Interviewer: The target is phosphate propanoyltransferase: MGLKQKESLISDISEIRLVEINTIMNHTVPIEVSARHIHLSQNDLDILFGKGYKLTEFKKISQPGQFASREVVKIVGHKSQFDNVRIIGPIRKQTQLEISATDAYQLGIEPQVRISGDLNGTNGDVKVVGLHGKIDLTSGVIIAQRHLHIEPEKMSEFGLKHDQLISIKTDGIRSVVFNNVAVRSRYGEDVLFFQLDVDEANAAGIKNGGEGEIVV

The starting nanobody, numbered sequentially like the target, is: QVQLQESGGGLVQAGGSLRLSCTTSGRTYAIVYMSWFRQAPGEEREFVGAIDLAGGSTDYADSVKGRFTISRDNAKNTFYLQMNSLKTEDTAVYYCAALADSPYYMEELEEYWGQGTQVTVSS

Structure prediction before any mutation:
Amino acid sequence: MGLKQKESLISDISEIRLVEINTIMNHTVPIEVSARHIHLSQNDLDILFGKGYKLTEFKKISQPGQFASREVVKIVGHKSQFDNVRIIGPIRKQTQLEISATDAYQLGIEPQVRISGDLNGTNGDVKVVGLHGKIDLTSGVIIAQRHLHIEPEKMSEFGLKHDQLISIKTDGIRSVVFNNVAVRSRYGEDVLFFQLDVDEANAAGIKNGGEGEIVV
Amino acid sequence: QVQLQESGGGLVQAGGSLRLSCTTSGRTYAIVYMSWFRQAPGEEREFVGAIDLAGGSTDYADSVKGRFTISRDNAKNTFYLQMNSLKTEDTAVYYCAALADSPYYMEELEEYWGQGTQVTVSS
Repeated sequence: MGLKQKESLISDISEIRLVEINTIMNHTVPIEVSARHIHLSQNDLDILFGKGYKLTEFKKISQPGQFASREVVKIVGHKSQFDNVRIIGPIRKQTQLEISATDAYQLGIEPQVRISGDLNGTNGDVKVVGLHGKIDLTSGVIIAQRHLHIEPEKMSEFGLKHDQLISIKTDGIRSVVFNNVAVRSRYGEDVLFFQLDVDEANAAGIKNGGEGEIVV
Repeated sequence: QVQLQESGGGLVQAGGSLRLSCTTSGRTYAIVYMSWFRQAPGEEREFVGAIDLAGGSTDYADSVKGRFTISRDNAKNTFYLQMNSLKTEDTAVYYCAALADSPYYMEELEEYWGQGTQVTVSS
């Protein structure tokens, strides 16, 4: 068994291991934790804050064109309320409140799990209170389905398709495999981040800025 | 966590100059905005100036424009307030403050304050 045979065996093993290692290693994604927040239509913004009101940027967030606003609202449910709920801009076609399951229990409401923007047939049953008015939100309250934003330019590299459901594994003493992660990939709208709500992050013992690994 | 420590305060004659330092530690990479405030005895805390770390743009209160300059040294994690042409009205405790990205929520910032450093301008 000479050096040539040993090198050939090492090369074959290395090629197999490289493919498997690259598949595992190339699927690491950054994690963001999203707190309860609301997106507003222009009509609802006008009612809550005054006609023609424009949101003021508090900070830019990871997805292009989006920002956390300085303005906040109160969310009133049957059993309790949340003061100072962050508004995310820019305005949308339809008002959407995103909360955790724990938030829903505290408010005394039963929202559905939905992809952001998929509001047909959703319920509401909260009041939204702004600086100059209030609205009754009868639909558009959701628990956001966990999802992976990814640039379309990276989809081939990751072997992913828009709306595909995948699993993502976390590390640490409270590690979790999150199934049913929806892939979201739209030109100019999605930058690589796995987004979780507070309940999901706490279950996995992770903070904003953690990492996960895609598993098939 | 972010920690801030001011230094460089002291006694200076009117017309003189003084440079304050704000040394940062901890999650310094998360800081997005640095400000200086001051508080004279019996008065409310007032804004002096700030630097937005995204583009390096600065902003100053009208009372200090042209006399005070904010700068930074990234290698030392230190921000400076250069105070020139000092007036007795500039006598105050000076505080640095930082806004940093939250380690918990992507939508939030955390606010941090130093302990303050005394500046006294004598006539």

Designer: Every structure and every change in binding described here is a prediction, not a measurement.

Interviewer: The first variant swaps Y104->W and E108->D in the binder's CDR3. How does it fare?

Designer: It is inferior by the score, so the start remains the running best. Binder Y104 rests against target K207, and binder E108 forms a salt bridge with target R86. The variant has no reliable predicted placement. The larger ring or the shorter acid could be responsible.

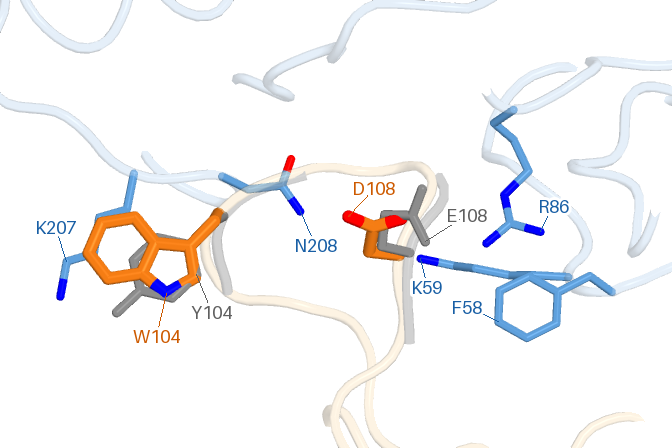
Y104->W and E108->D near target K207 and R86, with old side chains gray, new ones orange and target residues blue. Dashes in these pictures mark polar contacts in a single prediction; the text goes by what most predictions agree on, which may be fewer bonds.

Interviewer: What about reversing two CDR3 charges, with E107->R and E108->K?

Designer: By the score, that is inferior. Binder E107 hydrogen-bonds to target S34 and the backbone of A35, and lies against S34 and I88. The new contacts are uncertain, but putting positive charges near target R86 plausibly turns attraction into repulsion.

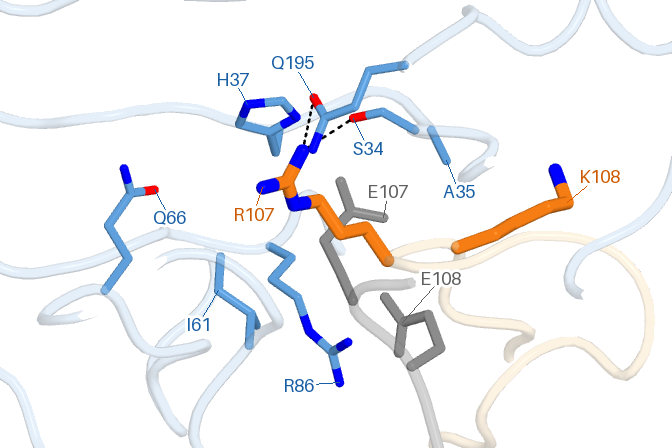
E107->R and E108->K near target S34, A35 and R86.

Interviewer: And E107->G alone?

Designer: Also inferior to the start. Glycine has no side chain to reproduce the glutamate's hydrogen bonds to target S34 and A35. That may be the cost here, though no dependable structure confirms it.

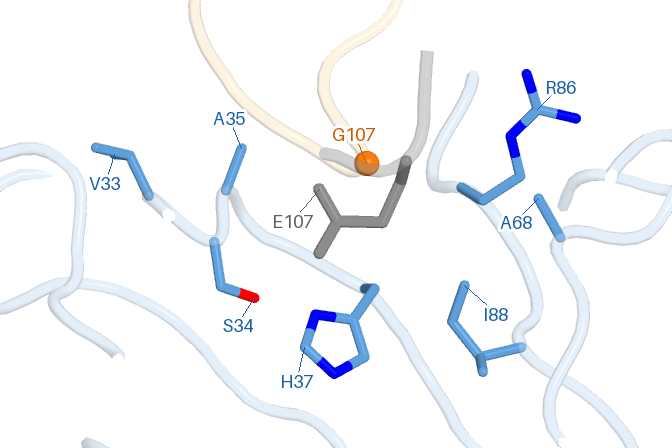
E107->G beside target S34, A35 and I88.

Interviewer: What does L53->V do in CDR2?

Designer: It scores as inferior. Binder L53 has no consistent contact with the target, and the valine variant cannot be placed with confidence, so the contacts don't explain this.

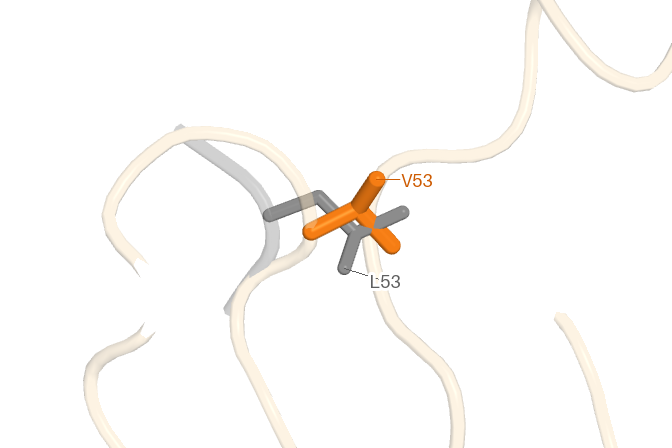
L53->V, with the variant laid onto the earlier design's pose.

Interviewer: How about E107->Y with E108->G in CDR3?

Designer: That pair is superior by the score and becomes the running best. The glutamates' hydrogen bonds and salt bridge go. Instead, the tyrosine sits against target S34, H37, I61 and I88, a partly nonpolar patch suited to a ring, while the glycine only grazes target A35 and R86.

The binder also shifts. In CDR1, its V32 meets target F58, and its Y33 lies against target R70 and hydrogen-bonds to that residue's backbone. Binder P103 and M106 lose hydrogen bonds to target N208 and K59 respectively, and binder Y105 leaves target A35. Neither swap can take the credit alone.

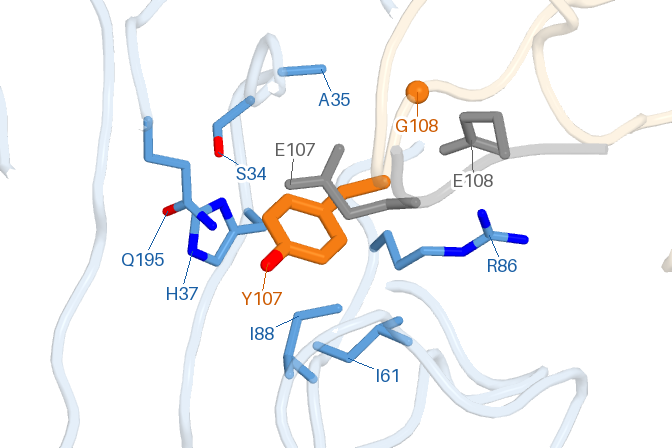
E107->Y and E108->G among target S34, H37, I61, R86 and I88.

Interviewer: On that design, what comes of D101->M in CDR3?

Designer: A far inferior score. Binder D101 touches target F58 and forms salt bridges with target K59 and R86. The variant's placement is unresolved, but neutral methionine cannot pair with those positive charges, which likely explains the drop.

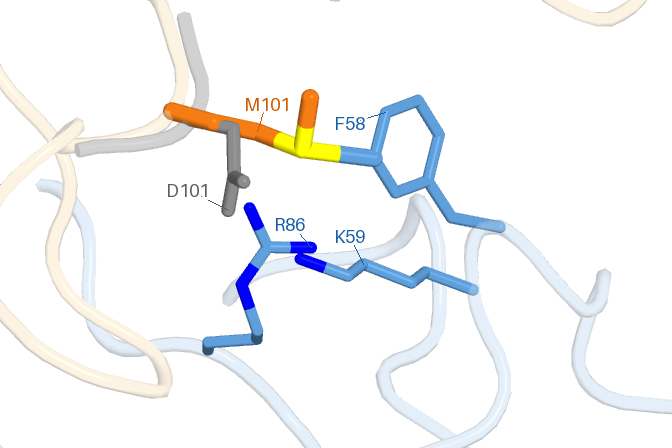
D101->M near target F58, K59 and R86.

Interviewer: Take Y33->F in CDR1 together with L109->Y in CDR3.

Designer: The score rates that far inferior. Phenylalanine lacks the hydroxyl with which binder Y33 presumably bonds to the backbone of target R70. Binder L109 leans on target R86, where tyrosine may be too bulky. No clear pose emerges, and the two effects can't be separated.

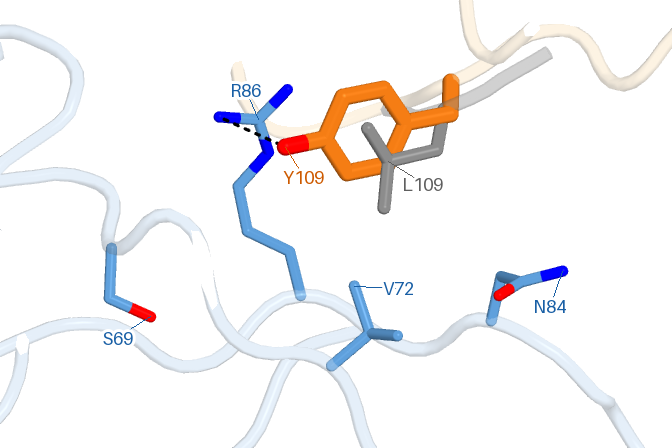
L109->Y near target V72, N84 and R86.

Interviewer: What if Y33->D comes with L99->H in CDR3?

Designer: That variant is far inferior to the running best. It removes the ring lying along target R70 and puts a more polar residue where binder L99 meets target V72 and N84. Either could cost nonpolar contact, although the new arrangement is uncertain.

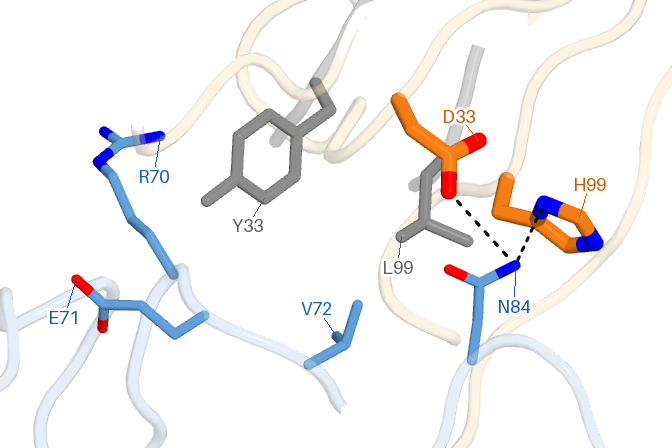
Y33->D and L99->H near target R70, V72 and N84.

Interviewer: And G108->V in CDR3?

Designer: Inferior by a wide margin. Binder G108 just brushes target A35 and R86, and the valine version finds no convincing placement. A branched side chain may crowd this spot or restrict a backbone shape that the loop needs.

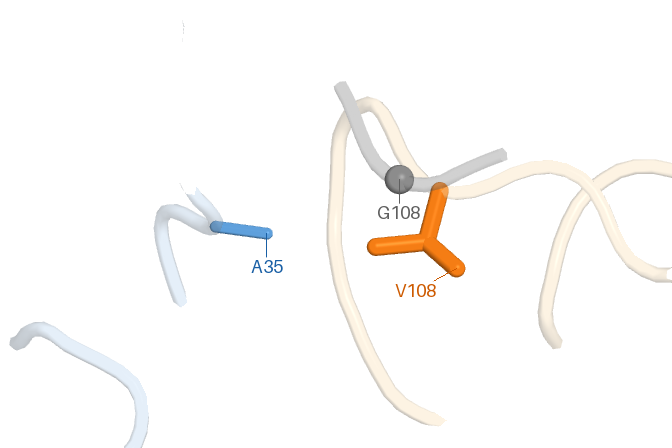
G108->V beside target A35.

Interviewer: In CDR1, how does V32->N compare?

Designer: It is about level by the score and isn't carried forward. Binder V32 contacts target F58 and R70, while asparagine keeps only F58. Elsewhere, binder Y107 gains a backbone hydrogen bond to target R86, which may offset the loss.

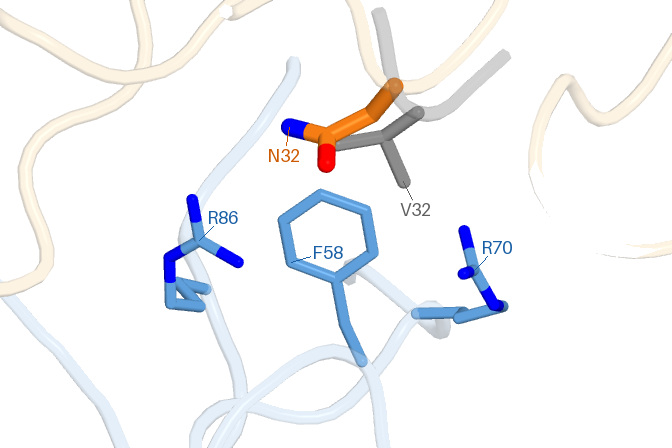
V32->N near target F58, R70 and R86.

Interviewer: What about A30->L in the same loop?

Designer: The score is essentially unchanged, so alanine stays. Both side chains only skim target F58, and the added bulk seems to find nothing more to hold.

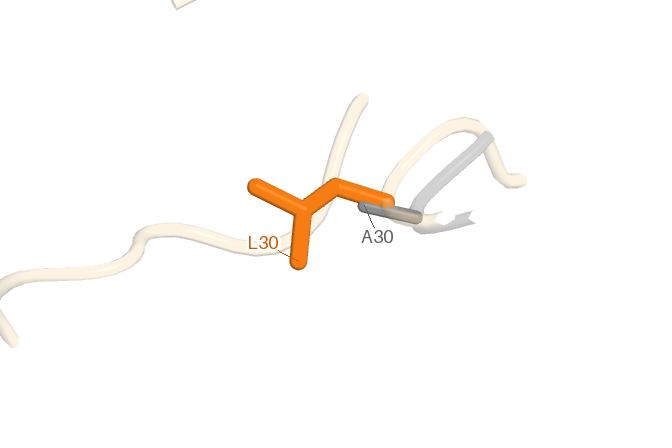
A30->L, with no target residue near enough to draw.

Interviewer: What happens with V32->K?

Designer: It comes out far inferior. Valine offers a nonpolar surface to target F58 and R70, whereas lysine would bring a positive charge close to that arginine. Repulsion is a reasonable inference, without a trustworthy pose to show it.

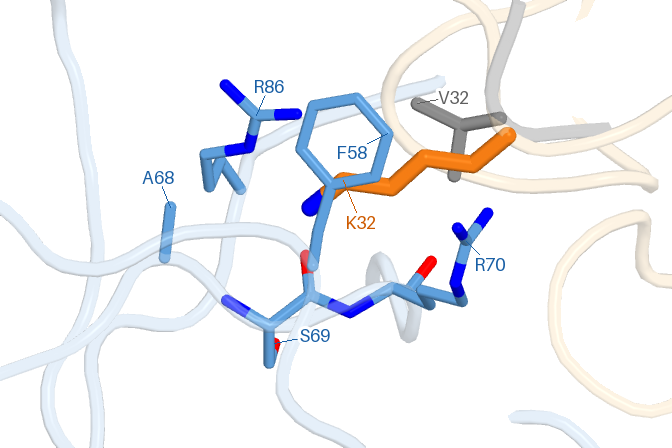
V32->K laid onto the earlier design's pose, near target F58, R70 and R86.

Interviewer: How do L99->Q and L109->Y do together in CDR3?

Designer: By the score they are far inferior. Binder L99 rests on target V72 and N84, and binder L109 on target R86, but where their replacements sit is unclear. Both variants carrying L109->Y fall sharply, yet each includes another swap, so the tyrosine is only a suspect.

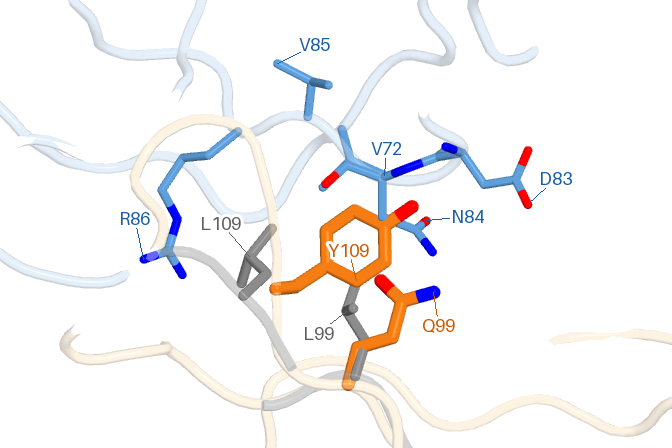
L99->Q and L109->Y laid onto the earlier design's pose, near target V72, N84 and R86.

Interviewer: And V32->L in CDR1?

Designer: That is far superior by the score and becomes the running best. Leucine keeps the contacts with target F58 and R70 and adds a hydrogen bond from its own backbone to R70. Binder L109 also gains contact with target N84. Given the asparagine and lysine results, a longer, uncharged, nonpolar side chain appears to seat this loop more snugly.

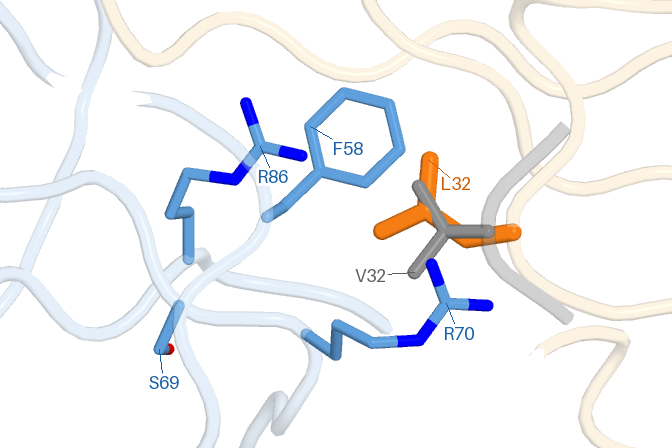
V32->L near target F58, S69 and R70.

Interviewer: From there, what does G108->A do in CDR3?

Designer: It roughly ties with the running best, and glycine is kept. Alanine has the same faint contact with target A35 and R86, while binder L99 slips off target V72. There seems to be room for a methyl group, though probably not for valine.

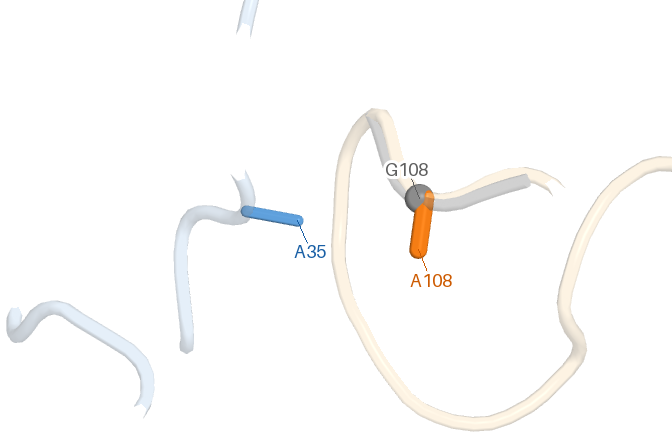
G108->A beside target A35.

Interviewer: What about L53->D in CDR2?

Designer: The result is inferior by the score. Binder L53 hardly reaches target R70, while aspartate forms a salt bridge with it, and binder A30 settles against target F58. However, that arginine loses its salt bridge with binder D52, its contact with binder A54 and its hydrogen bond to the backbone of binder L32. The new acid apparently competes for a residue that is already well held.

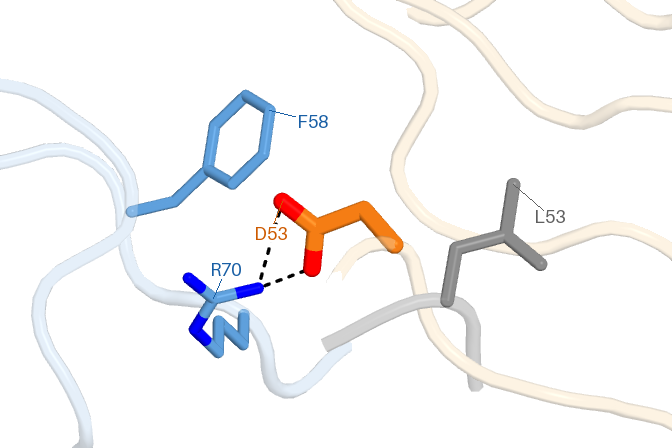
L53->D near target F58 and R70.

Interviewer: How does D101->L fare alongside Y107->L in CDR3?

Designer: It is far inferior, and has no reliable pose. The swaps remove the acid that pairs with target K59 and R86 and the ring against target S34, H37, I61 and I88. The earlier D101->M result suggests that losing the acid could be enough, but the share of Y107->L is unknown.

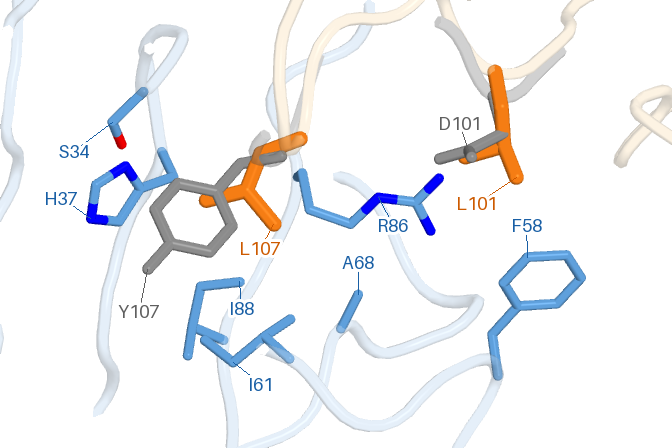
D101->L and Y107->L near target H37, F58, I61, R86 and I88.

Interviewer: And Y107->G by itself?

Designer: Superior by the score, so it is the new running best. The ring's contacts go, and glycine only brushes target A35, R36, R86 and I88. But binder M106 now lies against target S34 and I88, and binder Y105 regains target A35. Meanwhile, binder L99 loses target V72, and binder Y104 loses a backbone hydrogen bond with target N208.

Removing the ring may let its neighbors settle closer. Glycine here is inferior in the starting design, which has E108 and V32, so its value seems to depend on the surrounding binder and on which residue it replaces.

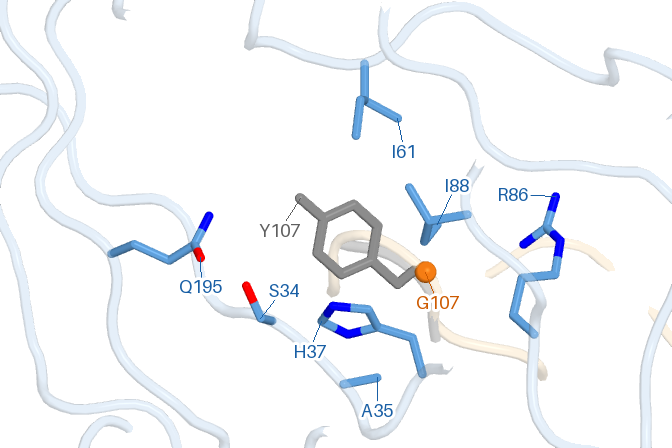
Y107->G among target S34, A35, H37, I61 and I88.

Interviewer: Which design is best overall?

Designer: The one carrying V32->L, E107->G and E108->G. It is far superior to the start by the score, with a confidently predicted interface: QVQLQESGGGLVQAGGSLRLSCTTSGRTYAILYMSWFRQAPGEEREFVGAIDLAGGSTDYADSVKGRFTISRDNAKNTFYLQMNSLKTEDTAVYYCAALADSPYYMGGLEEYWGQGTQVTVSS

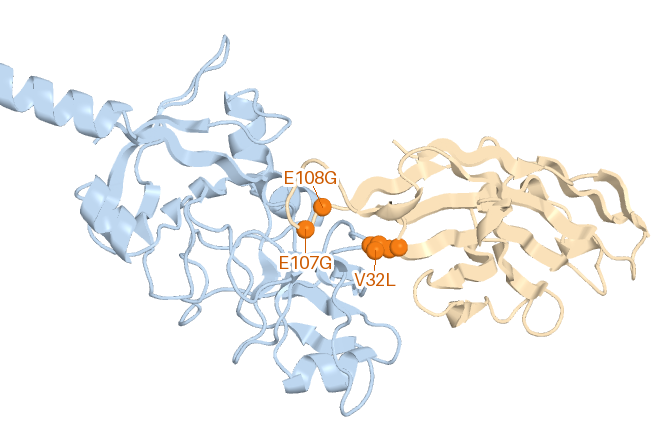
The whole final complex, with the target pale blue, the binder pale orange and the side chains that differ from the start as orange spheres.

Interviewer: What does this target want from a binder?

Designer: The predictions favor well-placed acids facing its positive residues: binder D101 with target K59 and R86, and binder D52 with target R70. That same R70 is also held by binder A54, Y33 and L32, with leucine the preferred side chain among those tried at 32, where it meets target F58 too.

In CDR3, they favor leucines at 99 and 109 by target N84, a ring at 105 against target V33, A35 and V198, and methionine at 106 against target E32, S34, I61 and I88, though no single swap tests these positions. Backbone hydrogen bonds join binder M106 to target V33 and A35, and binder G108 to target R86. In this setting, glycine suits binder position 107, and glycine or alanine suits 108.

On the binder, the predictions disfavor removing the charge at 101, placing lysine at 32 or valine at 108, and replacing L53 with valine or with an acid that may compete for target R70.